The target was a bacterial DUF2442 domain-containing protein.

Target sequence: MSTVVNSESRMMTVKVTEDLIVAELEDGRIISVPLAWSWRLSEATPQQRNNFELIGNGVGAHWPDVDEDISVHGMLHGMPAVPPKKQAS

Starting nanobody, numbered sequentially along the chain: QLQLVESGGGLVQAGGSMRLSCAASGSIDEDIAGWHRQAPGKQRELVAAITDDKTGYDDSVKGRFTISRDNTKNTVYLQMNSLKVEDTAVYYCARIEFSSSDYETYWGQGTQVTVSS

Computed backbone of the complex, before any changes:
Amino acid sequence: MSTVVNSESRMMTVKVTEDLIVAELEDGRIISVPLAWSWRLSEATPQQRNNFELIGNGVGAHWPDVDEDISVHGMLHGMPAVPPKKQAS
Amino acid sequence: QLQLVESGGGLVQAGGSMRLSCAASGSIDEDIAGWHRQAPGKQRELVAAITDDKTGYDDSVKGRFTISRDNTKNTVYLQMNSLKVEDTAVYYCARIEFSSSDYETYWGQGTQVTVSS
Repeated sequence: MSTVVNSESRMMTVKVTEDLIVAELEDGRIISVPLAWSWRLSEATPQQRNNFELIGNGVGAHWPDVDEDISVHGMLHGMPAVPPKKQAS
Repeated sequence: QLQLVESGGGLVQAGGSMRLSCAASGSIDEDIAGWHRQAPGKQRELVAAITDDKTGYDDSVKGRFTISRDNTKNTVYLQMNSLKVEDTAVYYCARIEFSSSDYETYWGQGTQVTVSS
């Protein structure tokens, strides 16, 4: 959706630590949010946290093992974490 | 203090290839390594980054540049193929070292790459 882009840079990669989700953007910025923003990634193993795919050519990242999406827009604008689902399969 | 030393830059003809190296003075267990570039009068831009086994590239270099690392040598590489005059810039290595709750970025001093037509 190039015509509706709000000027936000895309992430080139992302790293999840024990306390942070950190993205490196194409314009060279490093941005981060607390890991607690994502309860799904908070409960994930290090291997699951490293298993991500960039989506939308870097608009965000998807972690298939825990079914989590984090966007650059959300990280920059402080979007709250999605409420936990009641069940996990 | 951890230091990063870039090497491999210089003058190359358009269409040619060049490999940049970035050696770290010590081990880094957890990081994102990357290459940035800054052409005269332009803002520095991230060209390529590598995290563990995942890589990312700016669209302008995708398919032509390859980032890689050799952890036994604490070295990160940028293989640049099919070089264009527009690739002329100072190239900077960066390593973002992570701990549980923090990160720190280390920069090299830069190496000039000049692509002549």

Every structure and binding outcome here came from computation, not measurement.

## Trial 1: S100H

The mutation S100H, in the binder's CDR3, left the predicted stability of the complex about unchanged. The serine had rested against target E18 and made backbone hydrogen bonds with target T17 and D19, whereas histidine only grazed D19. These loop contacts therefore seemed to contribute little. The starting design remained the parent.

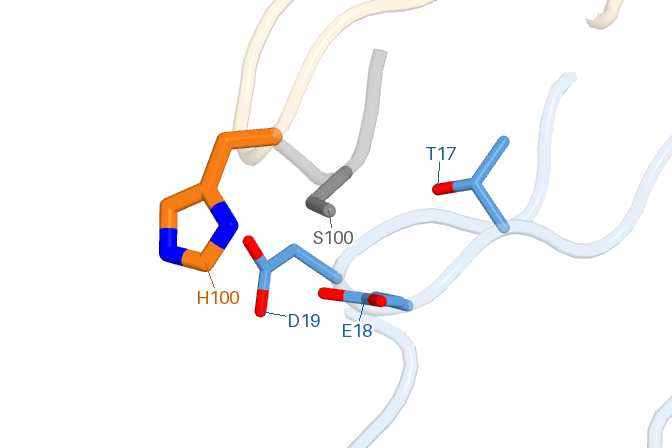
S100H beside target T17, E18 and D19, with the old side chain in gray, the new one in orange and target residues in blue. Throughout, dashed lines are the polar contacts of just the one model drawn; some don't hold up in repeat predictions, and the text doesn't count them.

## Trial 2: G56N

With G56N, in CDR2, the binder was predicted to be far tighter than the parent. Glycine had scarcely reached target M12, but asparagine packed against it and hydrogen-bonded to its backbone. Nearby, binder Y57 gained a backbone hydrogen bond to target R10 and binder D58 settled against target E26, while binder A49 lost its packing on M12. A short amide able to engage the target's main chain probably anchored this stretch. G56N was carried forward.

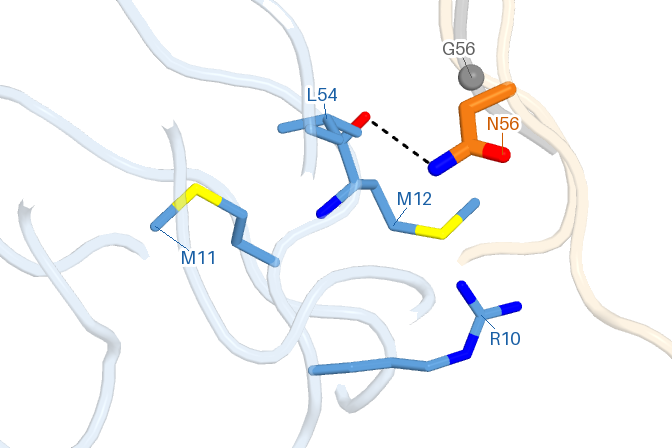
G56N with target R10, M11, M12 and L54.

## Trial 3: F98E

When F98E was introduced into CDR3, computed binding worsened sharply. The phenyl ring had lain across target K15, T17 and V22, and glutamate kept only T17. Binder I32 and A49 shifted their contacts, and those newly gained by binder Y57 and D58 disappeared. No salt bridge formed with K15, suggesting that this lysine offered position 98 a packing surface more than a charge partner. F98 was retained.

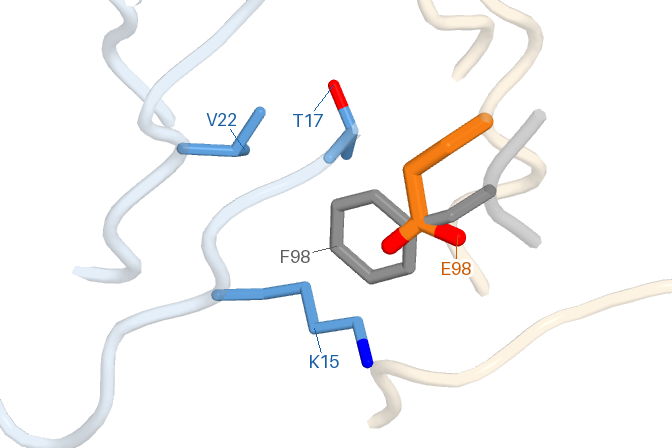
F98E with target K15, T17 and V22.

## Trial 4: S99R

S99R, in CDR3, destabilized the modelled complex and was dropped. Arginine, like serine, only brushed target T17. Elsewhere, binder I32, A49 and T51 gained some packing, but binder Y57 lost its bond to target R10 and binder S100 lost contacts with target T17 and E18. The bulky side chain may have disturbed the pose indirectly, since its own contacts did not explain the decline.

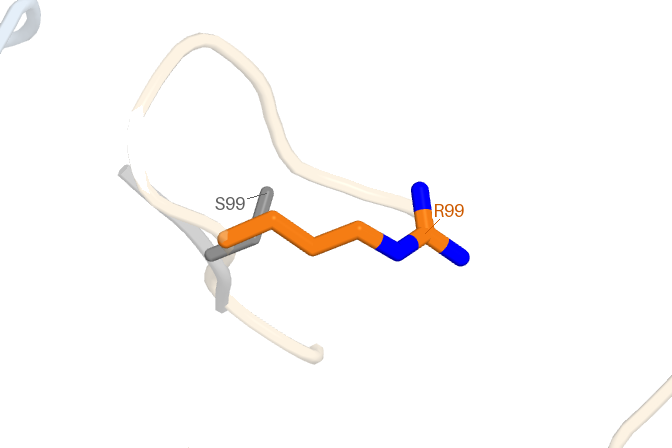
S99R, with no target residue near enough to be drawn.

## Trial 5: T51N

T51N, in CDR2, gave a binder expected to be tighter than the parent. Asparagine preserved threonine's hydrogen bond to target T13, added packing there and bonded to the backbone of target V14. Binder S100 also gained a main-chain hydrogen bond with target E18. As at position 56, an amide reaching the target's backbone was the likely benefit. The parent became G56N+T51N.

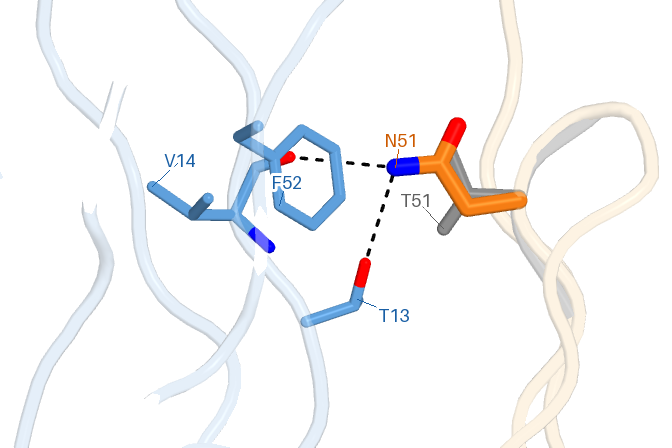
T51N with target T13, V14 and F52.

## Trial 6: I96T

After I96T, in CDR3, predicted binding held about level. Isoleucine had packed against target E24 and I30, and threonine exchanged this for a hydrogen bond to E24. Binder I32 also picked up packing on E24, while the bond between binder S100 and target E18 was lost. The new contacts plausibly offset the smaller nonpolar surface. The parent kept I96.

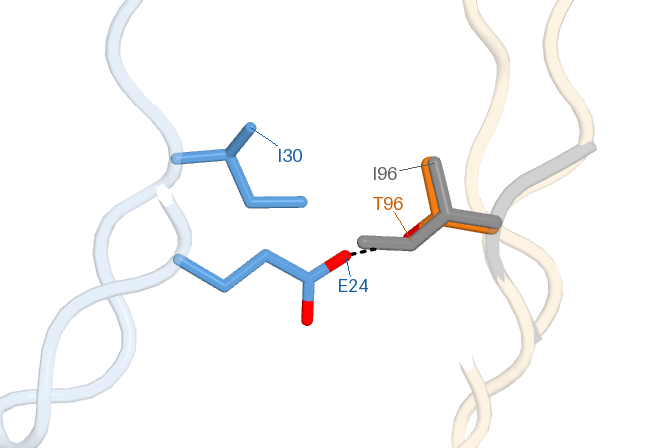
I96T beside target E24 and I30.

## Trial 7: F98R

F98R was predicted to destabilize the complex severely. The variant could not be placed reliably on the target, so nothing could be said about what replaced the ring's contacts with target K15, T17 and V22. Lost nonpolar packing and a positive charge beside K15 were both possible causes. The mutation was discarded.

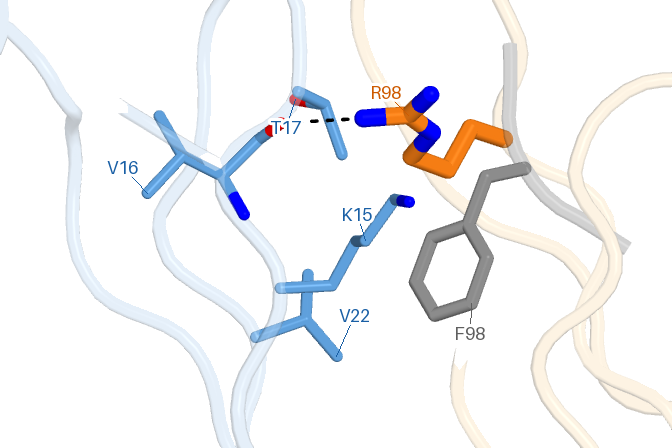
F98R with target K15, V16, T17 and V22.

## Trial 8: T105N

With T105N, late in CDR3, the binder was practically indistinguishable from the parent in predicted affinity. Threonine had only skimmed target I30, and asparagine packed against it. A polar amide presumably gained little from meeting a hydrocarbon side chain to which it could not hydrogen-bond. T105 stayed.

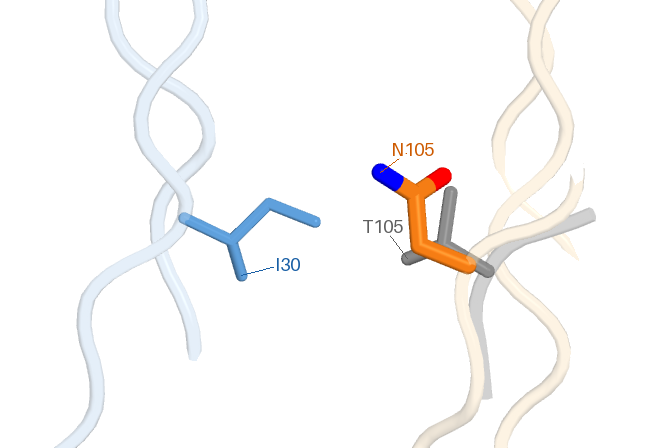
T105N next to target I30.

## Trial 9: F98M

When F98M was made, computed binding worsened, though less than with the charged replacements. Methionine still touched target K15, T17 and V22. Binder I32 gained packing on K15, and binder S100 lost its backbone bond with target E18. Nonpolar character apparently met part of this site's needs, but a flexible chain may have covered it less well than a broad, rigid ring. The parent was unchanged.

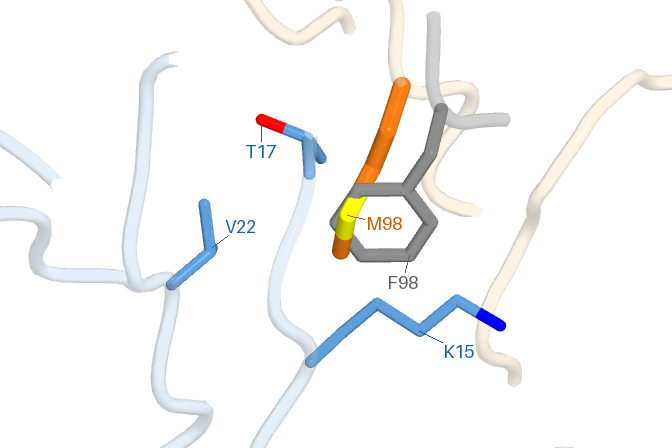
F98M against target K15, T17 and V22.

## Trial 10: N51S

N51S, in CDR2, made the modelled complex less stable and was not kept. Asparagine had hydrogen-bonded to target T13 and the V14 backbone, while serine made only glancing contact with either. Being polar was evidently not enough here, and serine was probably too short to span the gap.

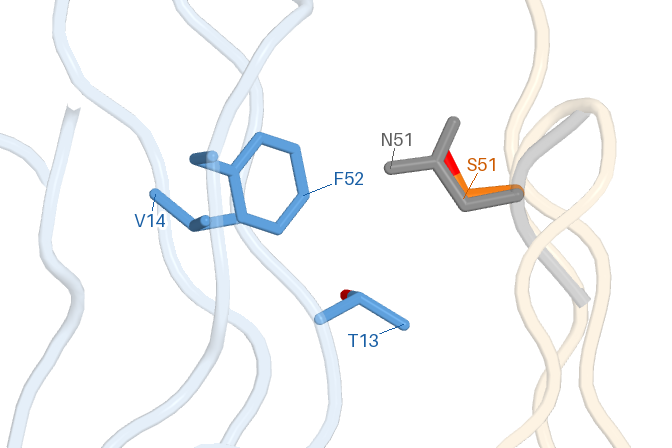
N51S with target T13, V14 and F52.

## Trial 11: A49W

A49W, in CDR2, gave a binder predicted to be far looser than the parent. Alanine had hardly touched target M12 and E24. Tryptophan packed against target M12 and T13 and bonded to the M12 backbone, and binder H36 gained a hydrogen bond to E24. However, binder N51, D58 and I96 lost their packing on target T13, E26 and E24, respectively. The large ring seemed to win its contacts by displacing others, and A49 was retained.

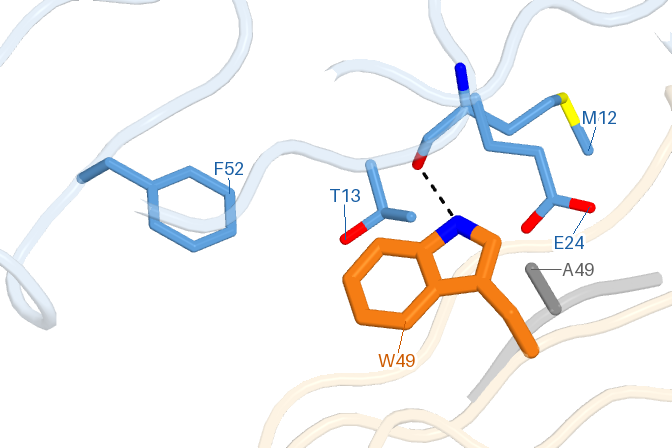
A49W among target M12, T13, E24 and F52.

## Trial 12: F98D

After F98D, predicted binding fell steeply. No trustworthy bound arrangement emerged, leaving the new contacts unknown. Aspartate, short and charged, was unlikely to replace the ring's cover over target K15, T17 and V22, a reading consistent with the glutamate result. The parent kept F98.

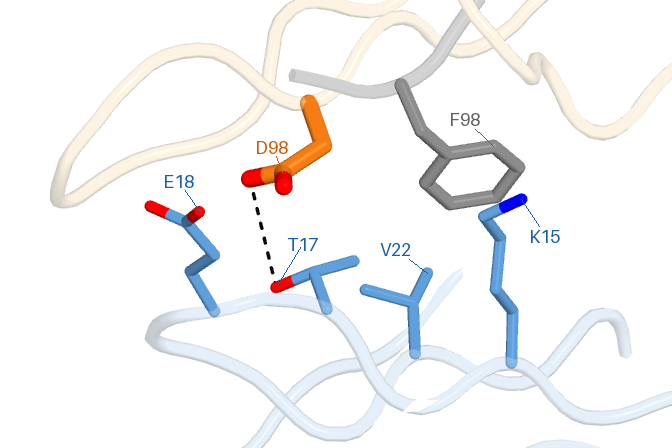
F98D with target K15, T17, E18 and V22.

## Trial 13: Y103L

Y103L, in CDR3, destabilized the computed complex. Tyrosine had spanned target V22 and I30, whereas leucine reached only V22. The backbone bond between binder S100 and target E18 also went. The aromatic ring probably supplied the reach needed to cover this hydrophobic patch on the target's strands. Y103 stayed.

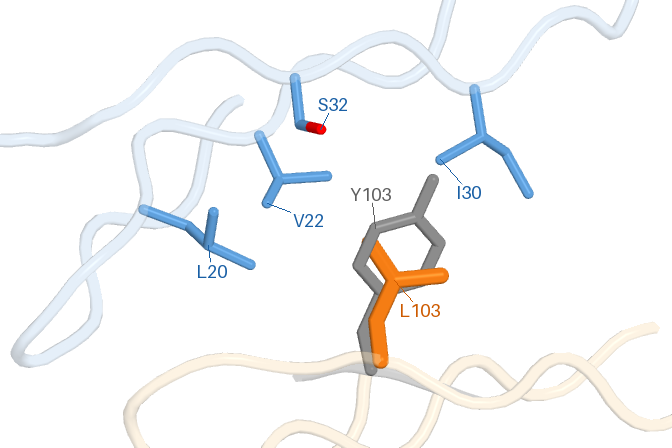
Y103L with target L20, V22, I30 and S32.

## Trial 14: N51E

With N51E, the binder was expected to be much looser than the parent, and the mutation was dropped. Its placement on the target was too uncertain for contacts to be read. Glutamate is longer than asparagine, charged, and normally unable to donate a side-chain hydrogen bond, so it probably could not reproduce the interactions with target T13 and the V14 backbone.

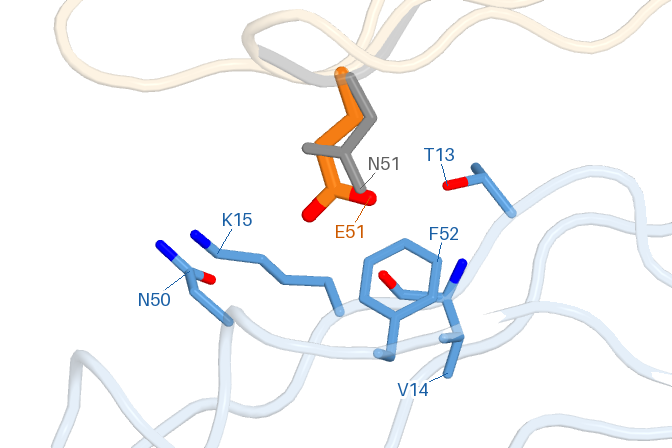
N51E laid onto the parent's pose, with target T13, V14, K15, N50 and F52.

## Trial 15: N56G

When N56G restored the original CDR2 glycine, modelled binding worsened. The packing on target M12 and the hydrogen bond to its backbone vanished. Binder A49 returned to M12, and binder D58 lost its packing on target E26. This reversal supported the value of N56 even with N51 present, and the asparagine was kept.

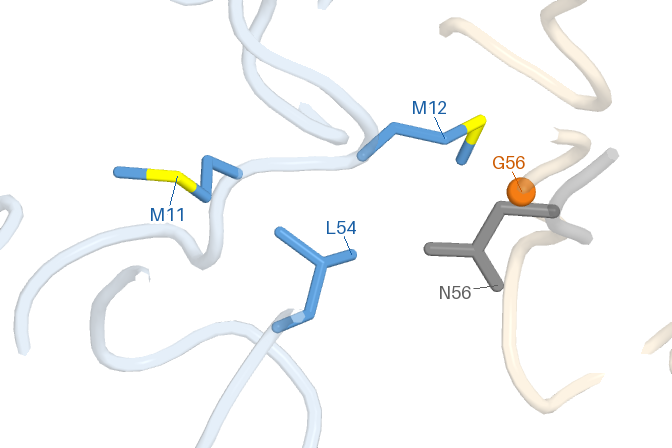
N56G beside target M11, M12 and L54.

## Trial 16: D58Y

D58Y, in CDR2, left the predicted stability of the complex essentially as it was. Aspartate had sat against target E26 despite their like charges, and tyrosine kept the packing while removing that pairing. The repulsion may have been weak or screened by solvent, though the contacts did not settle the matter. The parent kept D58.

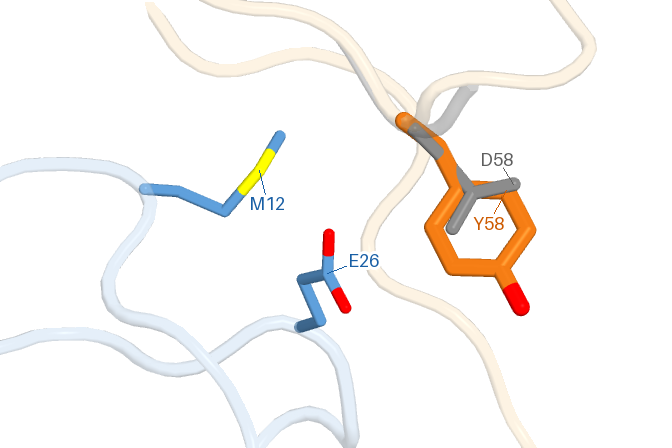
D58Y with target M12 and E26.

## Trial 17: S99G

S99G, in CDR3, gave a binder whose computed affinity was hard to tell from the parent's. Both residues made only marginal contact with target T17. Binder S100 lost its backbone bond with target E18, as it had with I96T, again at no clear cost. That bond was therefore an unlikely explanation for the declines with F98M and Y103L. S99G was not carried forward.

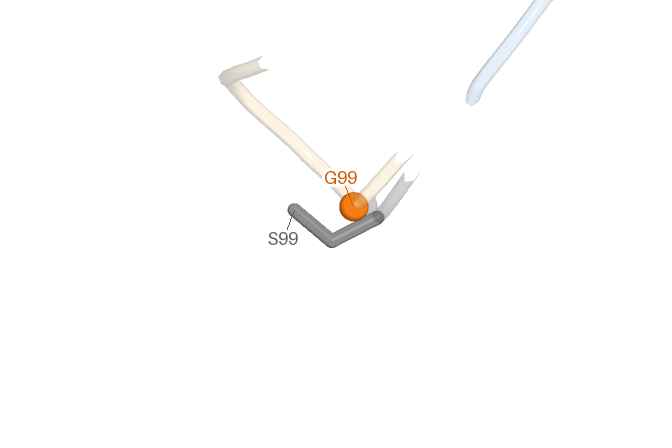
S99G, with no target residue close enough to appear.

## Trial 18: F98P

After F98P, predicted binding was far weaker. Proline touched target K15 and T17 but missed V22. Binder S100 lost its backbone bonds to target T17 and E18, and binder S101 came away from target D19, although binder I32 and L46 gained packing. Proline probably both shrank the nonpolar cover and constrained the CDR3 backbone. It was discarded.

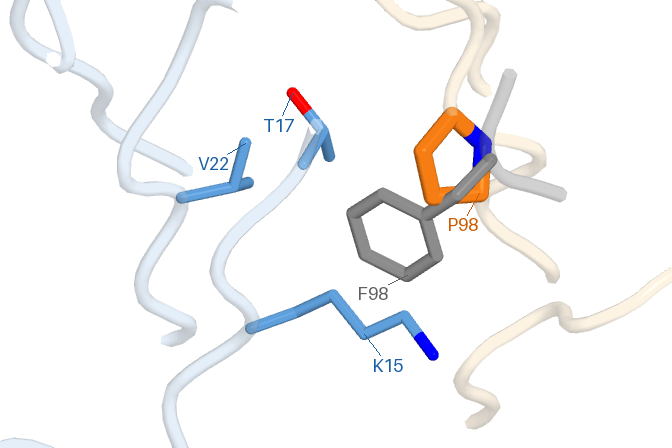
F98P with target K15, T17 and V22.

## Trial 19: I32R

I32R, in CDR1, greatly destabilized the modelled complex and was not kept. Isoleucine had packed against target T13, but the arginine variant yielded no dependable binding geometry. A long, positive side chain may have been hard to accommodate near target K15, although this mutation alone could not separate size from charge.

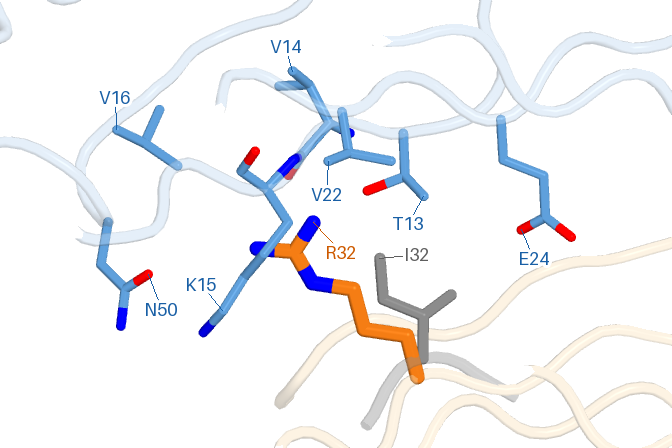
I32R laid onto the parent's pose, with target residues including T13, K15, V22 and E24.

## The final design

The best design overall was G56N+T51N. It was predicted to bind far better than the starting nanobody, and its interface was modelled with confidence.

Final sequence: QLQLVESGGGLVQAGGSMRLSCAASGSIDEDIAGWHRQAPGKQRELVAAINDDKTNYDDSVKGRFTISRDNTKNTVYLQMNSLKVEDTAVYYCARIEFSSSDYETYWGQGTQVTVSS

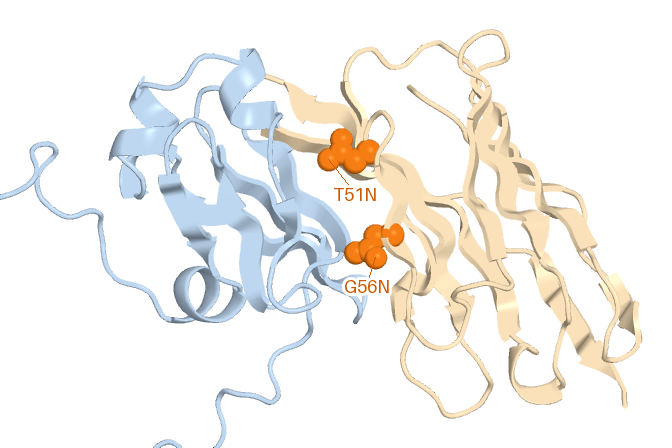
The whole final complex, with the target in pale blue, the binder in pale orange and the side chains of G56N+T51N as orange spheres.

## What this target wants from a binder

The predictions favored short amides in CDR2 that reached the target's backbone: binder N56 at target M12, and binder N51 at target V14, with further contact to T13. Position 51 appeared to need both suitable length and a hydrogen-bond donor, since threonine, serine and especially glutamate did less well.

In CDR3, they favored aromatic rings. Binder F98, over target K15, T17 and V22, outperformed every replacement tried, with methionine the least damaging. Binder Y103, across target V22 and I30, was preferred to leucine. The final model also had salt bridges from binder E30 to target K15 and from binder D59 to target R10, and framework L46 lay against target M12, E24 and E26, but these positions were never tested.

The predictions argued against charge or proline at binder position 98, glutamate at 51, arginine at 32 or 99, and tryptophan's bulk at 49. S100H, I96T, T105N, D58Y and S99G were tolerated without clear gain. Extra contact alone did not ensure better predicted binding, which came from modest side chains that hydrogen-bonded to the target's main chain while leaving the surrounding packing largely intact.